User: The target is the S1-like domain of translation initiation factor 1A from Methanosphaera stadtmanae. The site is a stretch of strands and an adjoining loop, and the binder is a nanobody.

Target: IRVRSPRRGEIPGVVEQILGHGKLKVRCNDKQIRLCRIPGKMKKRIWIREGDVVLVKPWDFQSDEKADVIWRYT

Starting nanobody: QVQLVESGGGMVQPGGSLRLSCAASGFTFSRYGMSWVRRAPGKGPEWVSYINRDGDLTDYADSVKGRFTISRDNAKNTLYLQMNSLKPEDTALYYCARSKFFTRDPSSLIWGQGTQVTVSS

Predicted complex (target, then binder):
Amino acid sequence: IRVRSPRRGEIPGVVEQILGHGKLKVRCNDKQIRLCRIPGKMKKRIWIREGDVVLVKPWDFQSDEKADVIWRYT
Amino acid sequence: QVQLVESGGGMVQPGGSLRLSCAASGFTFSRYGMSWVRRAPGKGPEWVSYINRDGDLTDYADSVKGRFTISRDNAKNTLYLQMNSLKPEDTALYYCARSKFFTRDPSSLIWGQGTQVTVSS
Repeated sequence: IRVRSPRRGEIPGVVEQILGHGKLKVRCNDKQIRLCRIPGKMKKRIWIREGDVVLVKPWDFQSDEKADVIWRYT
Repeated sequence: QVQLVESGGGMVQPGGSLRLSCAASGFTFSRYGMSWVRRAPGKGPEWVSYINRDGDLTDYADSVKGRFTISRDNAKNTLYLQMNSLKPEDTALYYCARSKFFTRDPSSLIWGQGTQVTVSS
């Protein structure tokens, strides 16, 4: 089992809803919900589904509401 | 001074619909998230729904998911709640609330006066 430990500023969360156009609603472990973007290179390689656990990096701007997906746990 | 004035409540039969409005003043509406909170007779406050400042992130209590829709019009400083398929258990005083970020804890919010919704035969 490969485990990617969260680093500083990275937050795990559960995908609650697929919103289309590379966007997800993620319920994060810091009790926030975030609108998360799947980066284009990741979008082509990885399918993310509701219930998946992901690692997200909040944006510098609107960090309590927005993030990028950086990892999908299997 | 922050003011939140709710309207649109009333009496409806089960299965009916209502649209609540909240007129906001005294702050920059577009910089804040907004929530609806309700208080049923004899019960404490229950968080109902949240919308972020841009309107592109929403959340709902499980008891209303699929039946209620939160929205906002930042040009009109107005928050809305469309309530469909209303049930007797939706009977409550509904409050508009300002929040800086997402929270389900009503104690950290600034509330309005409320508008009564009554669902009964």

How do they meet?

Advisor: Mostly through the binder's CDR2. The target's strands present hydrophobic I33 and L35 among basic K25, R27 and K66, while its loop offers Q62 and acidic D64 and E65. Numbering is sequential along each chain, not an antibody scheme. Every structure and binding outcome here is computed, with no measurement behind it.

User: The first round swaps binder D to R at position 54, T to Y at 58 and F to Q at 102. D54 grazes target Q62 and K66, T58 makes a backbone hydrogen bond to K25, and F102 makes one to Q32 while resting against Q32 and I33. What happens to recognition?

Advisor: Predicted recognition suffers badly, so the starting design stays the parent, the best so far. No reliable pose emerges, and the swaps cannot be blamed separately.

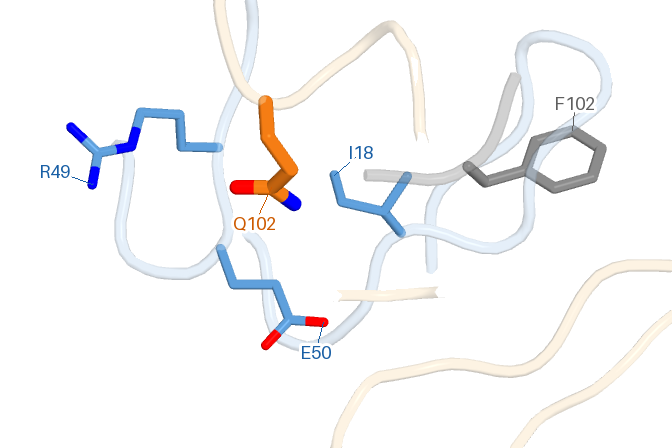
F to Q at 102 near target I18, R49 and E50, with the parent overlaid on the new pose, the old side chain gray, the new orange and target residues blue. Only one of the repeated predictions is pictured each time, with dashes for its possible hydrogen bonds; the text counts only contacts that most of the models share.

User: Take R to S at 31 and G to S at 33 in CDR1, plus S to A at 107 in CDR3. None of the old residues steadily touches the target. Would the complex be more or less stable?

Advisor: More stable, as modelled, and this becomes the parent. The new residues make no steady contact either, but binder Y50 now meets target I33, and binder R53 forms a salt bridge with E65. The benefit may come indirectly, through loop shape.

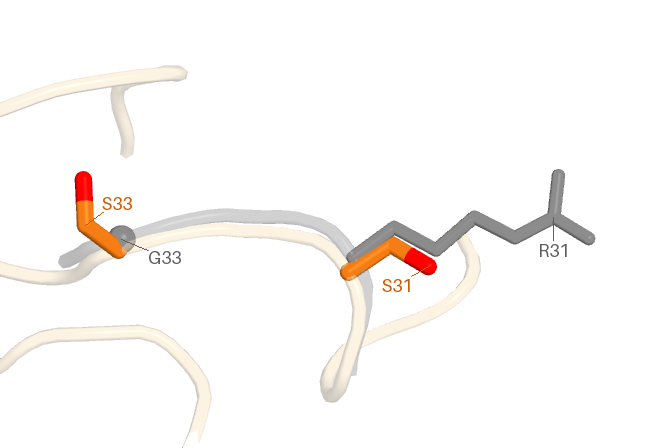
R to S at 31 and G to S at 33, with no target residue close enough to show.

User: Binder N52, in CDR2, lies against target E65 and hydrogen-bonds to it. Does binding go down after N to R at 52?

Advisor: Yes, predicted binding drops steeply, and the parent stays. The binder cannot be placed confidently. Arginine complements glutamate in charge, but may be too long here.

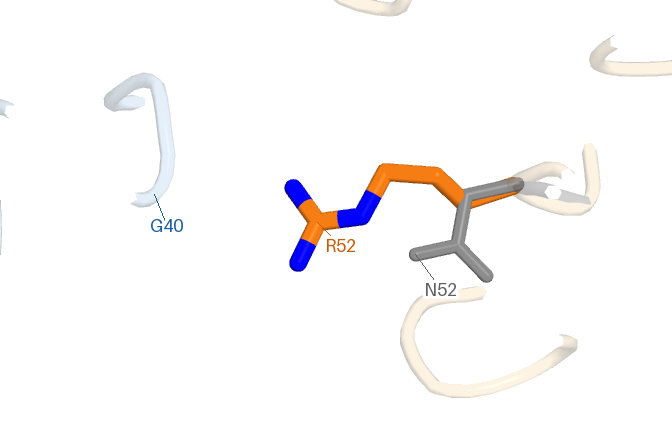
N to R at 52 near target G40, with the parent overlaid on the new pose.

User: If we make N to K at 52, replacing that same contact with target E65, do we lose affinity?

Advisor: Yes, predicted affinity falls sharply, and the swap is dropped. Again there is no dependable pose, suggesting that long, positive side chains fit poorly.

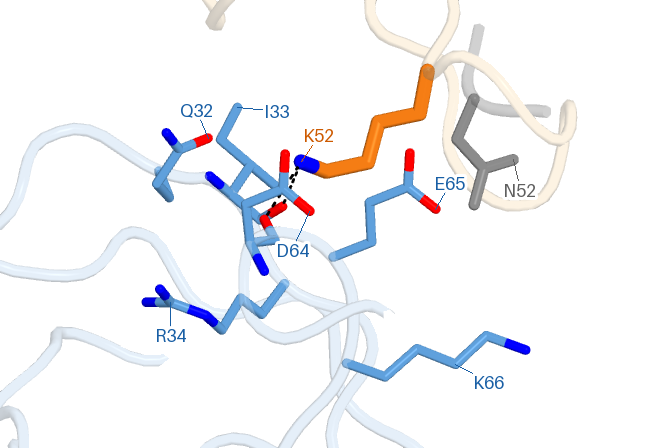
N to K at 52 with target Q32, I33, R34, D64, E65 and K66.

User: Classify the effect on binding of S to G at both 31 and 33, with A to S at 107. All currently lack steady target contacts.

Advisor: Decreased, by prediction, so the parent stands. Binder F101 gains contact with target D64, but binder L57 leaves K25, and binder D54 approaches the like-charged E65. The glycines may loosen CDR1, though this round doesn't isolate them.

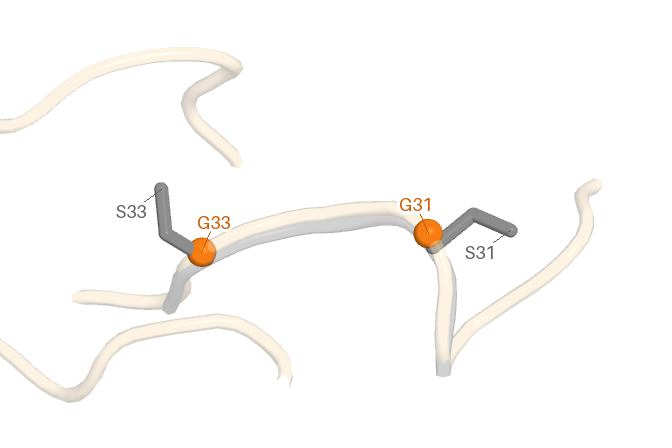
S to G at 31 and 33, with no target residue within drawing distance.

User: Binder S108, in CDR3, has no lasting target contact. How does S to K at 108 affect recognition?

Advisor: Predicted recognition improves, and K108 is carried forward. The lysine finds no steady partner, but binder D54 gains a hydrogen bond to target Q62, so the effect is presumably indirect.

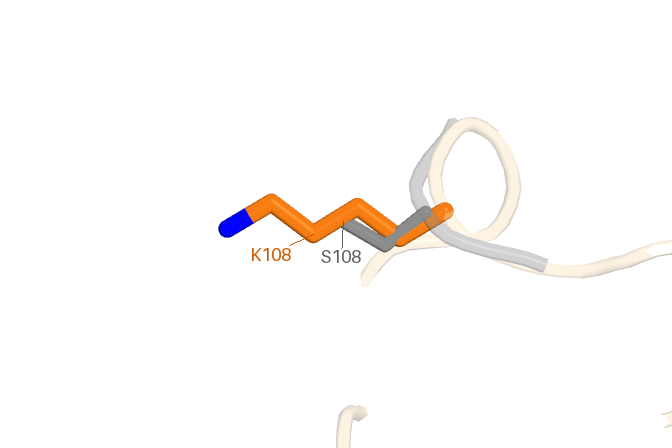
S to K at 108, with no target residue near enough to draw.

User: With A to S at 107 alone, where alanine has no steady target contact, would the complex be more or less stable?

Advisor: About equally stable in the prediction, so the parent keeps A107. Serine makes no steady contact either, and binder D59 loses some packing against target K25. Positions 31 and 33 therefore probably mattered more in the earlier combined swaps.

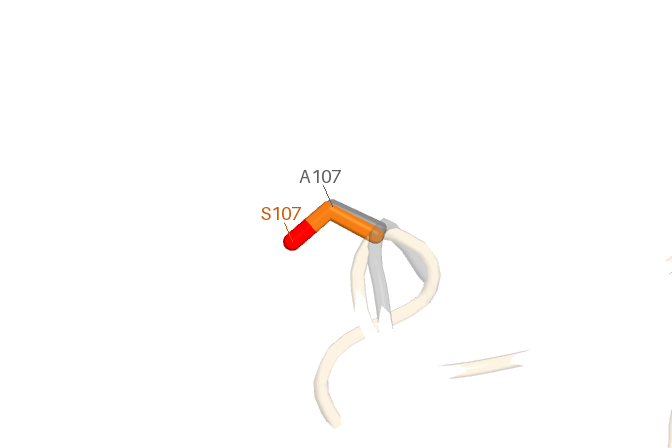
A to S at 107, with no target residue close enough to appear.

User: In this parent, binder N52 still touches and hydrogen-bonds to target E65. Does binding go down with N to K at 52 now?

Advisor: Yes, it is predicted to fall heavily, and N52 stays. The pose is again unresolved, so K108 does not appear to rescue this swap.

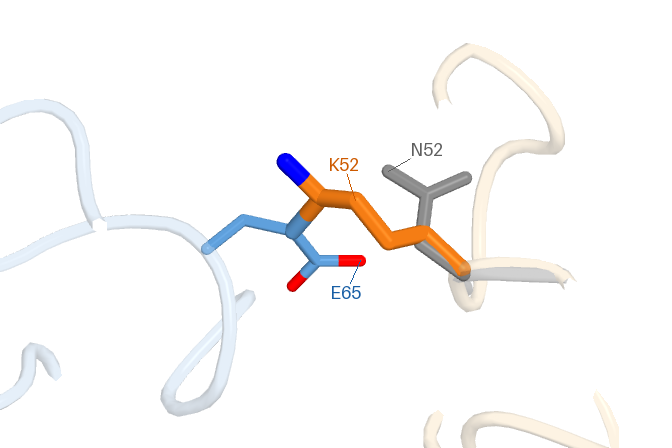
N to K at 52 beside target E65, with the parent superimposed on the new pose.

User: Binder D56, in CDR2, rests on target L35 and forms a salt bridge with K66. If we make D to Y at 56, do we lose affinity?

Advisor: Yes, computed affinity falls, and the parent is retained. Tyrosine still meets L35 but cannot supply the salt bridge, the likely cost. Binder R53 gains contact with target Q62, while D54 loses its bond to Q62, L57 its packing against L35, and D59 its packing against K25.

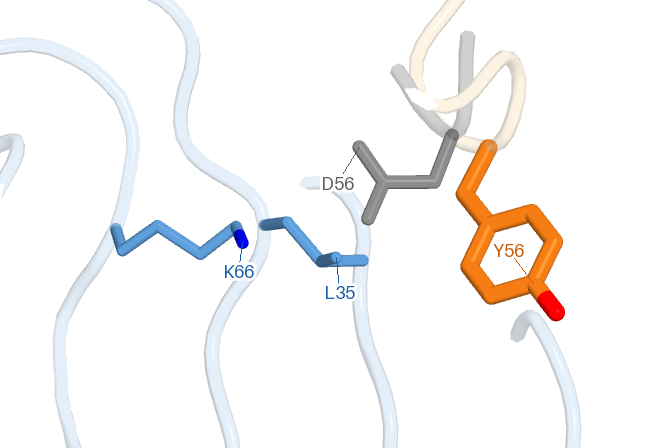
D to Y at 56 with target L35 and K66.

User: Classify binding after N to H at 52, D to K at 54 and F to G at 101. Binder N52 bonds to target E65, D54 bonds to Q62 and pairs with K66, and F101 leans on D64.

Advisor: Greatly decreased, as predicted, so none is kept. There is no trustworthy pose to inspect. Lysine at 54 might repel target K66, but a bulkier residue at 52 or the missing ring at 101 could also contribute.

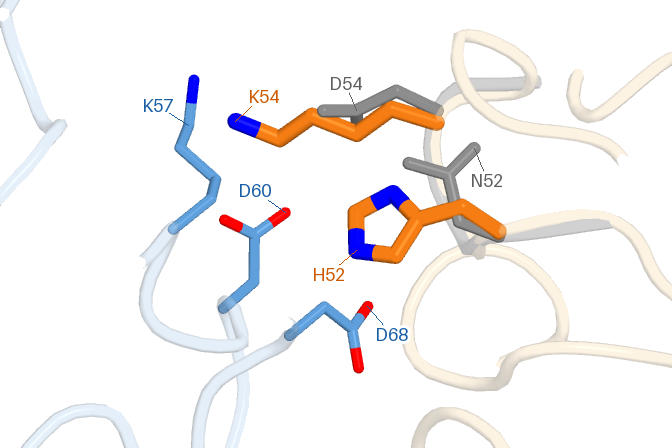
D to K at 54 and N to H at 52 near target K57, D60 and D68, with the parent overlaid on the new pose.

User: Binder R53, in CDR2, forms salt bridges with target D64 and E65. What does R to S at 53 do to recognition?

Advisor: Modelled recognition improves, giving a new parent. Serine hydrogen-bonds to target Q62 and E65 and adds a backbone hydrogen bond to E65. Binder N52 loses its own bond to E65, and F102 its packing against Q32. A small polar residue probably lets the loops fit more closely, outweighing the lost salt bridges.

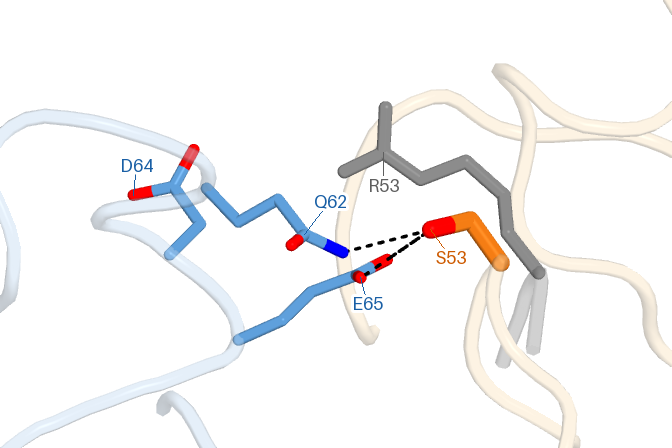
R to S at 53 with target Q62, D64 and E65.

User: Binder F101, in CDR3, now only brushes target Q32 and D64. Would F to H at 101 make the complex more or less stable?

Advisor: About equally stable, as computed, so F101 stays. Histidine settles against Q32 and D64, but binder S53 loses its bond to target Q62. The gain and loss may cancel.

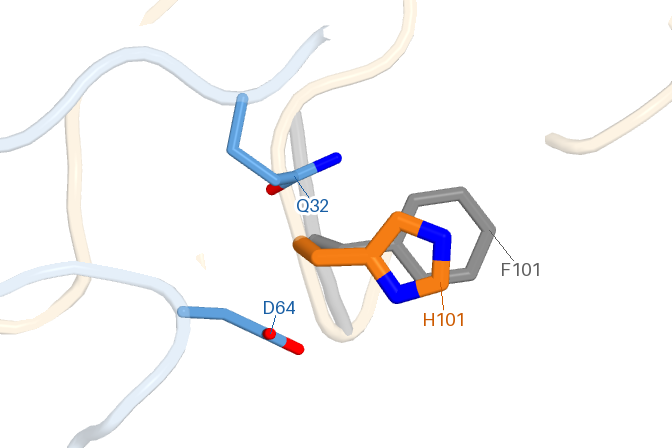
F to H at 101 with target Q32 and D64.

User: Consider S to G at 33, S to R at 53 and K to S at 108. Binder S33 skims target E65, S53 bonds to Q62 and E65, and K108 has no steady contact. Does binding go down?

Advisor: Yes, predicted binding goes far down, and the parent holds. Binder R53 pairs with target E65, N52 regains its bond there, and framework K65 pairs with target E16. However, binder D54 loses its bond to Q62, L57 its contact with K25, and F102 its backbone bond to Q32. Added salt bridges apparently cannot repay the poorer fit.

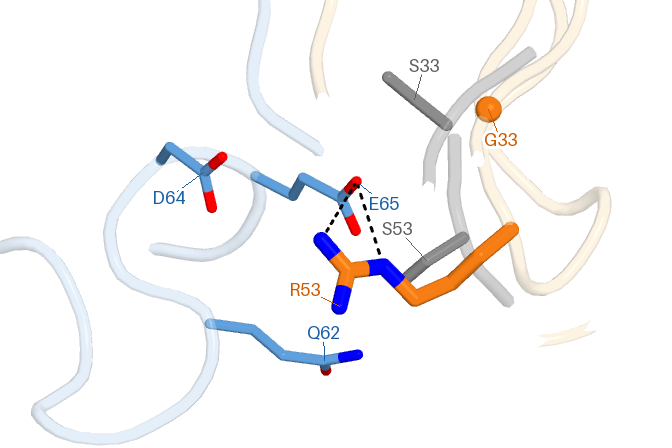
S to R at 53 and S to G at 33 with target Q62, D64 and E65.

User: Binder S53 bonds to target Q62 and E65, F101 grazes Q32 and D64, and D105 has no steady partner. If we make S to R at 53, F to Y at 101 and D to N at 105, do we lose affinity?

Advisor: Yes, expected affinity falls greatly, leaving the parent unchanged. R53 pairs with target D64 and E65, Y101 touches D64, N52 bonds to E65, and N105 finds no steady contact. Binder D54 nears the like-charged E65, while L57 again loses K25 and F102 its backbone bond to Q32. Arginine probably contributes, but the other swaps may deepen the loss.

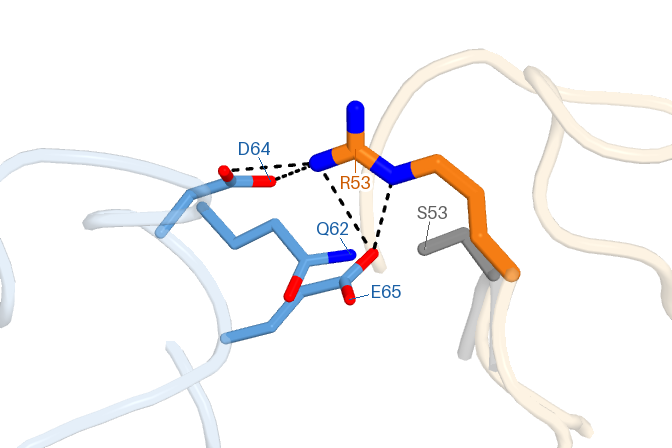
S to R at 53 with target Q62, D64 and E65.

User: Classify binding after D to Y at 59, F to H at 102 and R to E at 104. Binder D59 pairs with target K25 and R27, touches I33 and sits near the like-charged E16. F102 has its backbone bond to Q32 and touches I33, and R104 lies near target R27, also positive.

Advisor: Strongly decreased in the prediction, so the parent stays. No convincing pose remains. Losing the D59 salt bridges and the F102 phenyl ring may outweigh any relief of repulsion, though the effects cannot be separated.

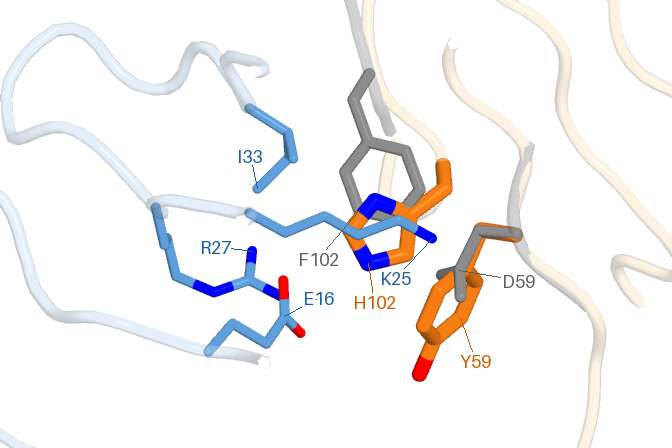
F to H at 102 and D to Y at 59 near target E16, K25, R27 and I33, with the parent overlaid on the new pose.

User: Which design comes out best?

Advisor: The one carrying S31, S33, S53, A107 and K108. It is predicted to bind far better than the start, with moderate confidence in its interface.

Final nanobody: QVQLVESGGGMVQPGGSLRLSCAASGFTFSSYSMSWVRRAPGKGPEWVSYINSDGDLTDYADSVKGRFTISRDNAKNTLYLQMNSLKPEDTALYYCARSKFFTRDPAKLIWGQGTQVTVSS

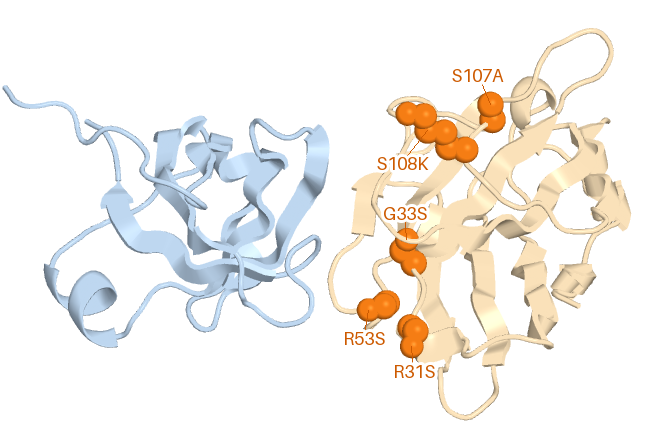
The whole final complex, with the target pale blue, the binder pale orange and side chains that differ from the start as orange spheres.

User: What does this target want from a binder?

Advisor: The predictions favor compact polar residues, N52 and S53, against the target's loop, and acidic residues facing its basic side chains: D54 and D56 for K66, and D59 for K25 and R27. Binder Y50, L57 and F102 cover target I33 with hydrophobic surface, L57 also reaches L35, and T58 and F102 add backbone hydrogen bonds. Of these positions, only 52, 53 and 56 are supported by single swaps. Away from the main contacts, the predictions favor K108 and probably the CDR1 serines taken together.

They disfavor tyrosine at 56 and, less certainly, glycine at 33. Above all, they argue against arginine or lysine at 52, and they prefer serine to arginine at 53. Although the target's loop is acidic, close fit and hydrogen bonding appear to suit it better than a long, positive side chain.